# Fitting an antibody Fv to arsenate reductase

This site on arsenate reductase from Alcaligenaceae posed a mixed chemical problem. Its strands, loops and helices presented nonpolar side chains alongside acidic groups and exposed backbone. A binder had to cover the nonpolar surface while compensating the polar groups for the water they lost.

Target sequence: MSFQIVGLKRCSTCVKAKKWLEAQGYEVLMIDVREQVPSAEQLTTWAAALGWDKLINKASQTWRQLDDSAKVLNSEADHIALIQAHPSVMKRPLLIYPGGFKLGFSEASYQEFVT

Starting Fv: VH: QVQLVQSGAEVKKPGASVKLSCKASGYTFTEKNIHWVRQAPGQSLEWLGWISPKYDKTQYSQKFQDRVTITRDTSARTSYMELSSLRSGDTAVYFCARLSDGDGVGTFGYWGKGTLVTVSS VL: DIQMTQSPDSLAVSLGERATINCKSSQSLPASLILGPFLAWYQQKPGQPPKVLIYWASTRASGVPDRFSASGSGTDFTLTISSLQAADVAVYYCHQVSVKSLTFGQGTKVEIK

Computed backbone of the complex, before any changes:
Amino acid sequence: MSFQIVGLKRCSTCVKAKKWLEAQGYEVLMIDVREQVPSAEQLTTWAAALGWDKLINKASQTWRQLDDSAKVLNSEADHIALIQAHPSVMKRPLLIYPGGFKLGFSEASYQEFVT
Amino acid sequence: QVQLVQSGAEVKKPGASVKLSCKASGYTFTEKNIHWVRQAPGQSLEWLGWISPKYDKTQYSQKFQDRVTITRDTSARTSYMELSSLRSGDTAVYFCARLSDGDGVGTFGYWGKGTLVTVSS
Amino acid sequence: DIQMTQSPDSLAVSLGERATINCKSSQSLPASLILGPFLAWYQQKPGQPPKVLIYWASTRASGVPDRFSASGSGTDFTLTISSLQAADVAVYYCHQVSVKSLTFGQGTKVEIK
Repeated sequence: MSFQIVGLKRCSTCVKAKKWLEAQGYEVLMIDVREQVPSAEQLTTWAAALGWDKLINKASQTWRQLDDSAKVLNSEADHIALIQAHPSVMKRPLLIYPGGFKLGFSEASYQEFVT
Repeated sequence: QVQLVQSGAEVKKPGASVKLSCKASGYTFTEKNIHWVRQAPGQSLEWLGWISPKYDKTQYSQKFQDRVTITRDTSARTSYMELSSLRSGDTAVYFCARLSDGDGVGTFGYWGKGTLVTVSS
Repeated sequence: DIQMTQSPDSLAVSLGERATINCKSSQSLPASLILGPFLAWYQQKPGQPPKVLIYWASTRASGVPDRFSASGSGTDFTLTISSLQAADVAVYYCHQVSVKSLTFGQGTKVEIK
């Protein structure tokens, strides 16, 4: 079984999610968005499943440090441009698994993969 | 280079059990799961389950969960698959397999040669 | 479980002609945007284990000739052999991975006409 976690390799929540899945016996690939910036096609696919408002972390320090003009998101292209310019604004971890996507980590929410 | 070496062919009677082995080499045994997959004559592939050697965790297919047990011996770098209560429908070639190296491939890149198990009265 | 249905069950194609194999999943297979959907194509010759040809729906594995190509998304996936050769006589399987199970299509036998 292969899972992919999209996030930051040093993010404690991303590491915790990876380690939790590995402790259940699953094989996990970590994808760091600063090393592999998501493409427009990737972001469109994730947003179609999750919603742009859930994919962008407006509670992040990255978001808070943006100029007010960068926070004006009127189109799909605006969301894509924002995330590609500032990948750390994206909510993490994003779990990619056969059959779907899951945003965020908690043991309770991940438990459904082992039962 | 990665190799999976499987035990030899078995002939069993209905109701018996069989325990097959798969010895791994060419990589760190504990870092990759071993999967077991079978193929009856003229049929498609059926996944039986996997084991994580590092954590001694298993997942079995729903069809086989009552009869299959997958184990490992880390010092021997070997996984075992035991199938109990054999019947003629269990006649198949049983493969062990491992996922490909490289990030995100997610496919079986390494296979043993398979072990034929014949169940006949 | 996600069921995988291939068509046709068998296919006879003249040397040098195009062979097309279809695979349909019972549920949509979401794309990983770098890697594509979690779908693979395998080739199996008699007495051998399967060999991976295509992974992530469209990426050719190392050493696989470029006459093999694949595409698809959602529920519909296609493997194409652009110019069939004698070495391509085999059974072809599509394969998906889910969290709780792995399933293969029933196979498509490709023969020379």

Binder residues are marked HC (heavy chain) or LC (light chain), and unmarked residues are the target's. Numbering is sequential along each chain, with no antibody scheme. All structures and outcomes here are computed predictions, plausible but untested by experiment. Each trial edited the best design so far, called the parent sequence.

## Trial 1: HC N to F at position 33

Relative to the parent sequence, N to F at HC position 33 was predicted to bind far worse. HC N33, in CDR-H1, had hydrogen-bonded to the G25 backbone and, through its own backbone, to E27. Phenylalanine is bulkier and has no side-chain hydrogen-bonding group, a plausible cause, though the variant could not be placed reliably.

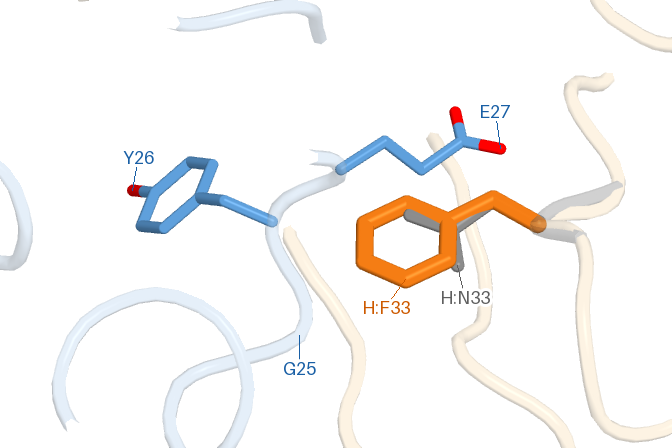
HC N to F at position 33, overlaid on the parent pose, with the old side chain gray, the new one orange and target G25, Y26 and E27 blue. Each close-up shows one of several predicted models, with close polar atoms joined by dashes; the text counts only contacts that most of the models share.

## Trial 2: HC V to F at position 105

V to F at HC position 105 gave a binder predicted to be tighter than the parent sequence. In CDR-H3, HC V105 had made no lasting contact, whereas the ring lay across S2, F3, Q4, V28 and L29. HC K32 also gained contact with E27. Covering these strands apparently outweighed lost LC contacts with Q36, W46 and T115. The edit was carried forward.

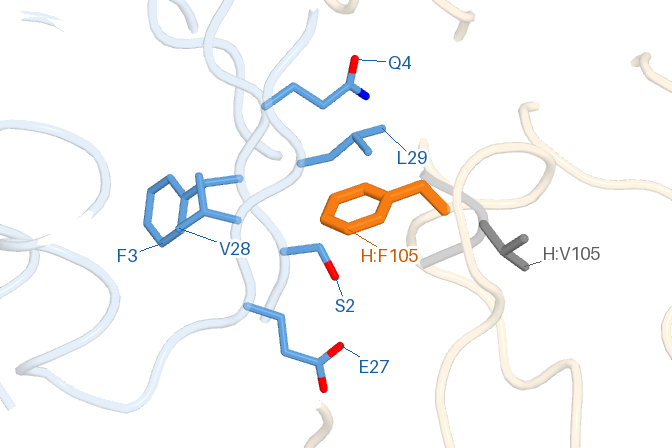
HC V to F at position 105, with target S2 to Q4 and E27 to L29.

## Trial 3: LC V to S at position 97

With V to S at LC position 97, the Fv was expected to bind about as tightly as the parent sequence. Both side chains only grazed P98, so their polarity probably mattered little. Valine stayed.

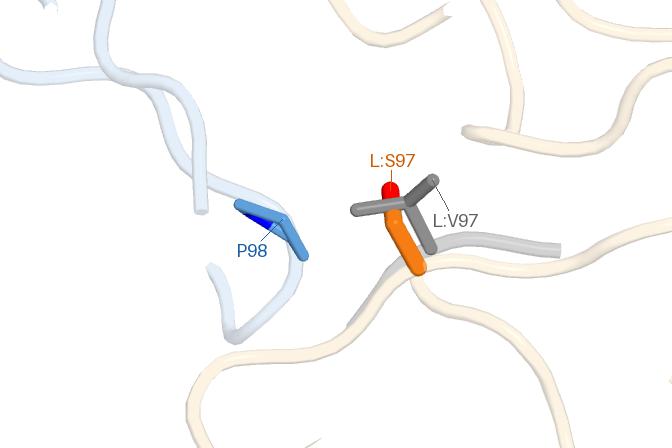
LC V to S at position 97, with target P98.

## Trial 4: HC Y to T at 55 and L to E at 99; LC F to R at 38

With these edits together, the Fv was predicted to bind far worse than the parent sequence. HC Y55 had rested on E22 and A23, LC F38 had covered P98, and HC L99 had brushed S2 and E27. No dependable structure emerged. Removing the rings or bringing an acid near E27 could each have hurt.

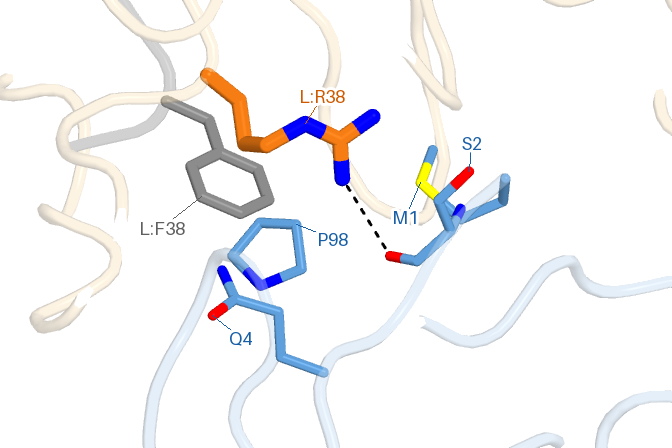
LC F to R at position 38, with target M1, S2, Q4 and P98.

## Trial 5: HC L to G at 99; LC I to L at 34 and F to Y at 38

In modelled binding, this combination was on par with the parent sequence. LC Y38 kept the P98 contact, reached Y97 and hydrogen-bonded to the S2 backbone. However, LC L34 retained Q42 but lost W46, HC G99 made no lasting contact, and HC K32 lost its salt bridge to E27. Gains and losses may have cancelled, and none of the edits was kept.

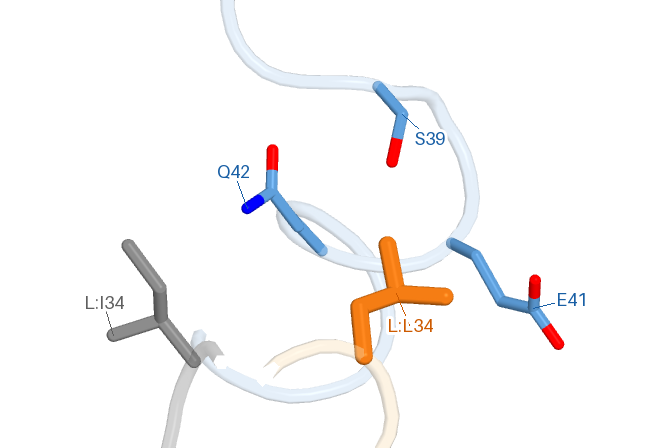
LC I to L at position 34, with the parent overlaid on the new pose beside target S39, E41 and Q42.

## Trial 6: LC L to S at 33, F to Y at 38 and S to G at 98

This variant was expected to bind far more tightly than the parent sequence. Where LC F38 had met only P98, LC Y38 lay against S2, I96, Y97 and P98 and hydrogen-bonded to the S2 and I96 backbones. Tyrosine suits such a spot because its ring covers surface while its hydroxyl can both donate and accept.

LC S33 and LC G98 made only glancing contacts, like their predecessors. Elsewhere in CDR-L1, LC A31 reached F101 and LC S32 bonded to the Y97 and G100 backbones, while LC I34 left Q42. The loop seemed to have settled differently, but no single edit could be credited. All three were carried forward.

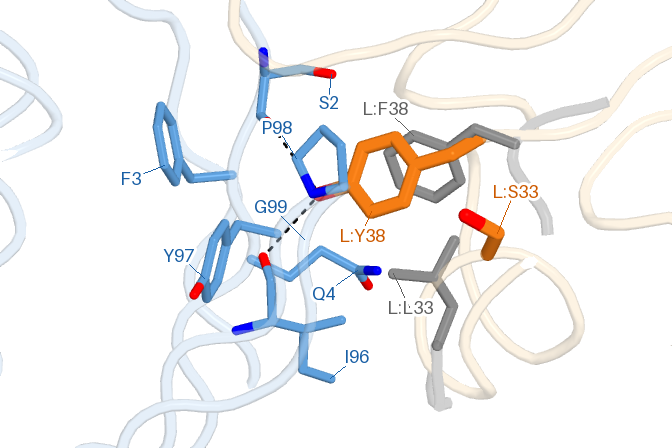
LC F to Y at position 38 and L to S at position 33, with target S2 to Q4 and I96 to G99.

## Trial 7: HC L to G at 99 and F to Y at 105; LC Y to R at 38

Relative to the new parent sequence, this variant was predicted to bind far worse. LC R38 lost tyrosine's backbone bonds and close packing, and HC G99 gave up leucine's contact with E27. HC Y105 gained a hydrogen bond to Q4 but left E27 and V28. The HC K32 salt bridge also disappeared, so the damage appeared to involve both chains.

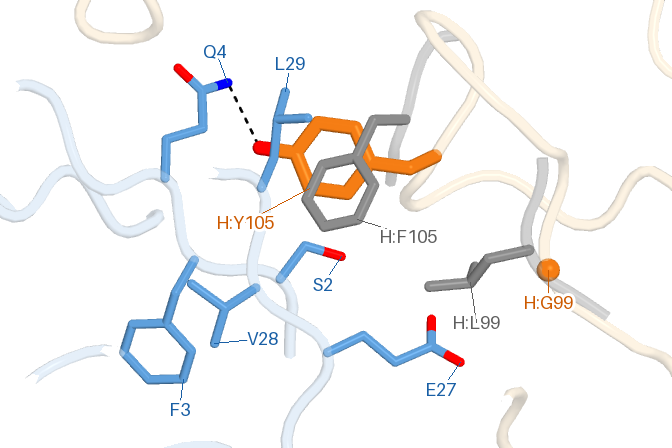
HC F to Y at position 105 and L to G at position 99, with target S2 to Q4 and E27 to L29.

## Trial 8: HC N to G at 33; LC S to R at 33 and G to M at 36

The resulting binder was computed to be far looser than the parent sequence, and its position on the target was uncertain. Glycine removed the HC N33 side chain beside G25 and E27. The LC edits put long side chains where small residues had skimmed P98 and Q4. Either lost bonding or crowding could have been responsible.

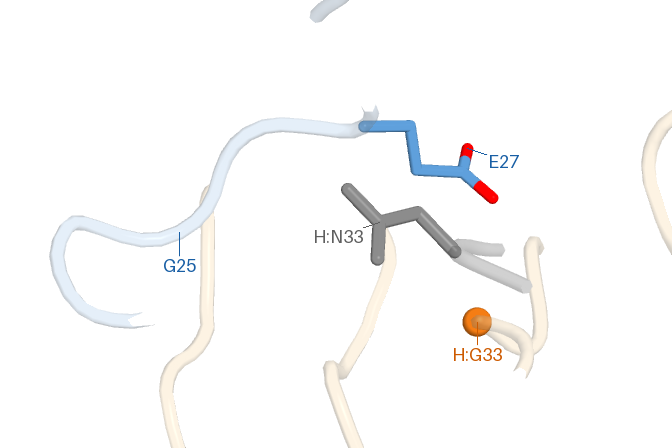
HC N to G at position 33, with target G25 and E27.

## Trial 9: HC W to Q at position 50

W to Q at HC position 50 was expected to weaken binding compared with the parent sequence. HC W50, in CDR-H2, had covered M1, G25 and Y26, whereas glutamine hardly reached the target. New hydrogen bonds, from HC H35 to E27 and LC V99 to M1, apparently could not replace the broad indole surface and the lost HC K32 salt bridge.

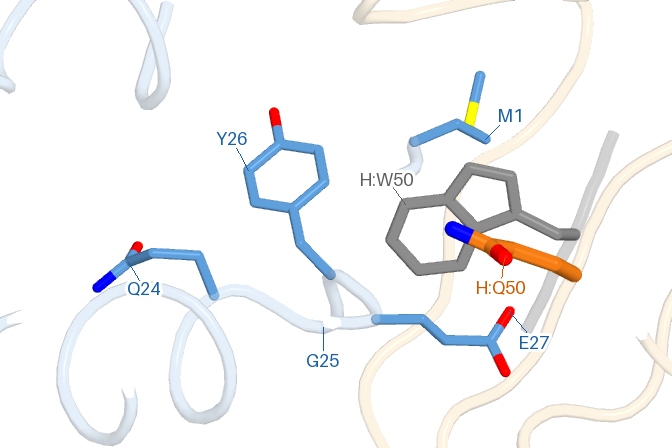
HC W to Q at position 50, with target M1 and Q24 to E27.

## Trial 10: LC V to D at position 99

V to D at LC position 99 was predicted to bind worse than the parent sequence. In CDR-L3, LC V99 had nestled against Y97 and P98. Aspartate traded that packing for a hydrogen bond to the G99 backbone and sat near E112, where like charges presumably repelled.

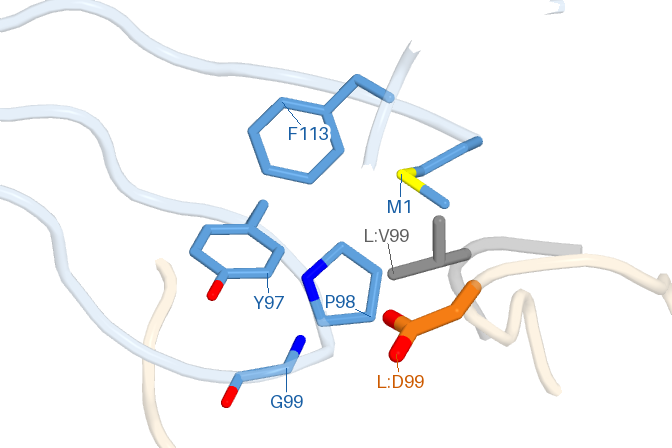
LC V to D at position 99, with target M1, Y97, P98, G99 and F113.

## Trial 11: HC S to I at position 52

S to I at HC position 52 gave a binder modelled as far looser than the parent sequence. Both residues touched G25, but neighbours lost their packing: HC N33 with E27, HC Y55 with E22 and HC K57 with Q24. The branched, nonpolar side chain may have wedged these loops away from the target.

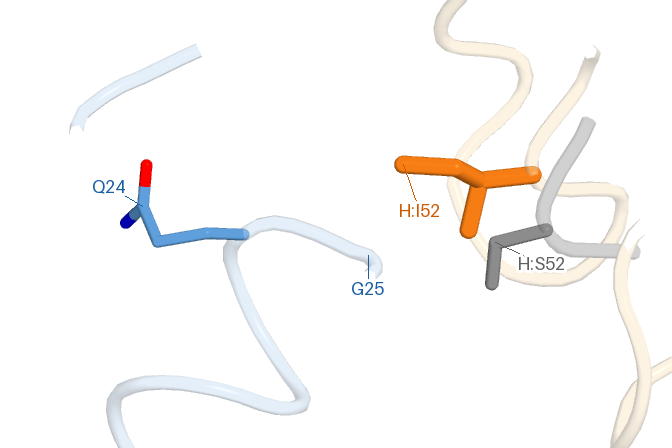
HC S to I at position 52, with target Q24 and G25.

## Trial 12: HC N to K at 33 and H to F at 35; LC Y to F at 38

This variant was expected to bind far more weakly than the parent sequence. It lacked the HC N33 amide beside G25 and the LC Y38 hydroxyl beside S2 and I96, while HC H35 had only brushed M1. Losing backbone partners was a reasonable explanation, but there was no trustworthy pose to check it against.

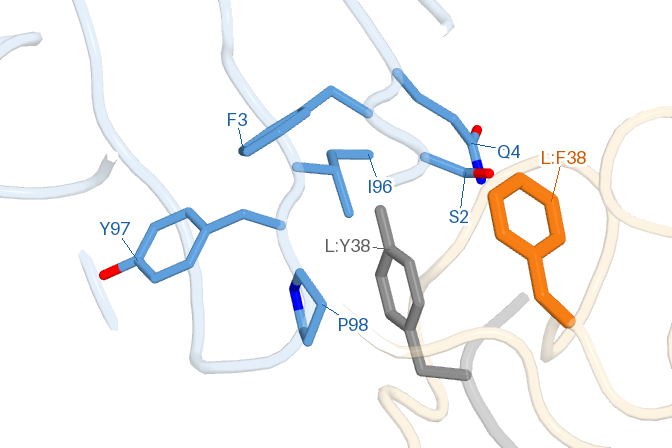
LC Y to F at position 38, with target S2 to Q4 and I96 to P98.

## Trial 13: LC S to G at position 32

Relative to the parent sequence, S to G at LC position 32 was predicted to bind worse. Serine's hydrogen bonds to the Y97 and G100 backbones gave way to faint contacts. LC A31 left F101 and LC L35 left T45, while LC I34 met I31 and Q42. This rearrangement suggested that serine had anchored CDR-L1.

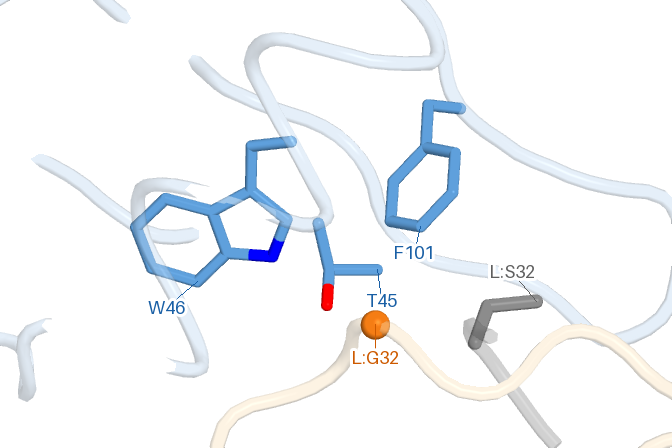
LC S to G at position 32, with the parent overlaid on the new pose beside target T45, W46 and F101.

## Trial 14: HC S to N at 52; LC S to G at 32 and G to S at 98

This binder was computed to be looser than the parent sequence. HC N52 kept the G25 contact and added a hydrogen bond to its backbone, and LC position 98 remained peripheral. LC G32 again lacked serine's bonds, and LC Y38 lost its bond to I96. Given trial 13, the edit at LC position 32 may have been enough to explain the decline.

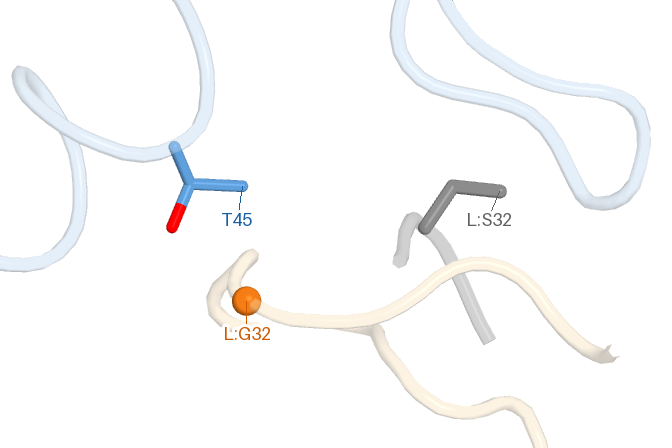
LC S to G at position 32, with the parent overlaid on the new pose beside target T45.

## Trial 15: HC F to Y at 105; LC S to Y at 33 and Y to M at 38

These edits were expected to give weaker binding than the parent sequence. HC Y105 gained hydrogen bonds to the M1, F3 and E27 backbones, and LC Y33 only grazed Q42. LC M38 kept just the packing against S2, and LC S32 lost its backbone bonds. The CDR-L1 losses seemed to outweigh any gain.

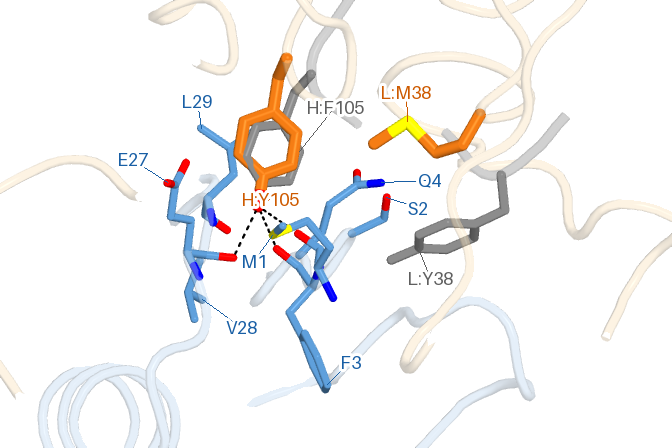
HC F to Y at position 105 and LC Y to M at position 38, with target M1 to Q4 and E27 to L29.

## The final design

The trial 6 design was the best overall, predicted to bind far better than the start. It carried V to F at HC position 105 and, in the LC, L to S at position 33, F to Y at position 38 and S to G at position 98.

Final Fv: VH: QVQLVQSGAEVKKPGASVKLSCKASGYTFTEKNIHWVRQAPGQSLEWLGWISPKYDKTQYSQKFQDRVTITRDTSARTSYMELSSLRSGDTAVYFCARLSDGDGFGTFGYWGKGTLVTVSS VL: DIQMTQSPDSLAVSLGERATINCKSSQSLPASSILGPYLAWYQQKPGQPPKVLIYWASTRASGVPDRFSASGSGTDFTLTISSLQAADVAVYYCHQVGVKSLTFGQGTKVEIK

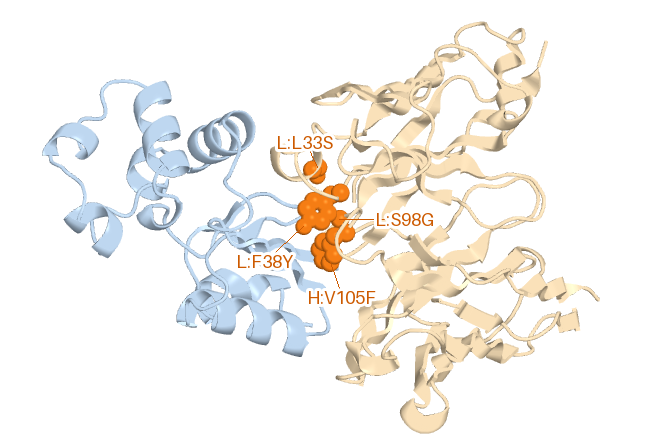
The final complex, with the target pale blue, the binder pale orange and side chains that differ from the start as orange spheres.

## What this target wants

The predictions favored aromatic packing combined with hydrogen bonds to exposed target backbone. For packing, they favored phenylalanine at HC 105 across the strands, tryptophan at HC 50 over M1, G25 and Y26, and nonpolar valine at LC 99. For backbone bonding, they favored serine at LC 32, asparagine at HC 33 and tyrosine at LC 38, although the last was only tested alongside other edits.

They disfavored branched, nonpolar bulk at HC 52, an acid at LC 99 near E112, and edits that removed those backbone partners. An added hydrogen bond generally brought no predicted benefit when established packing or the anchoring of CDR-L1 was lost with it.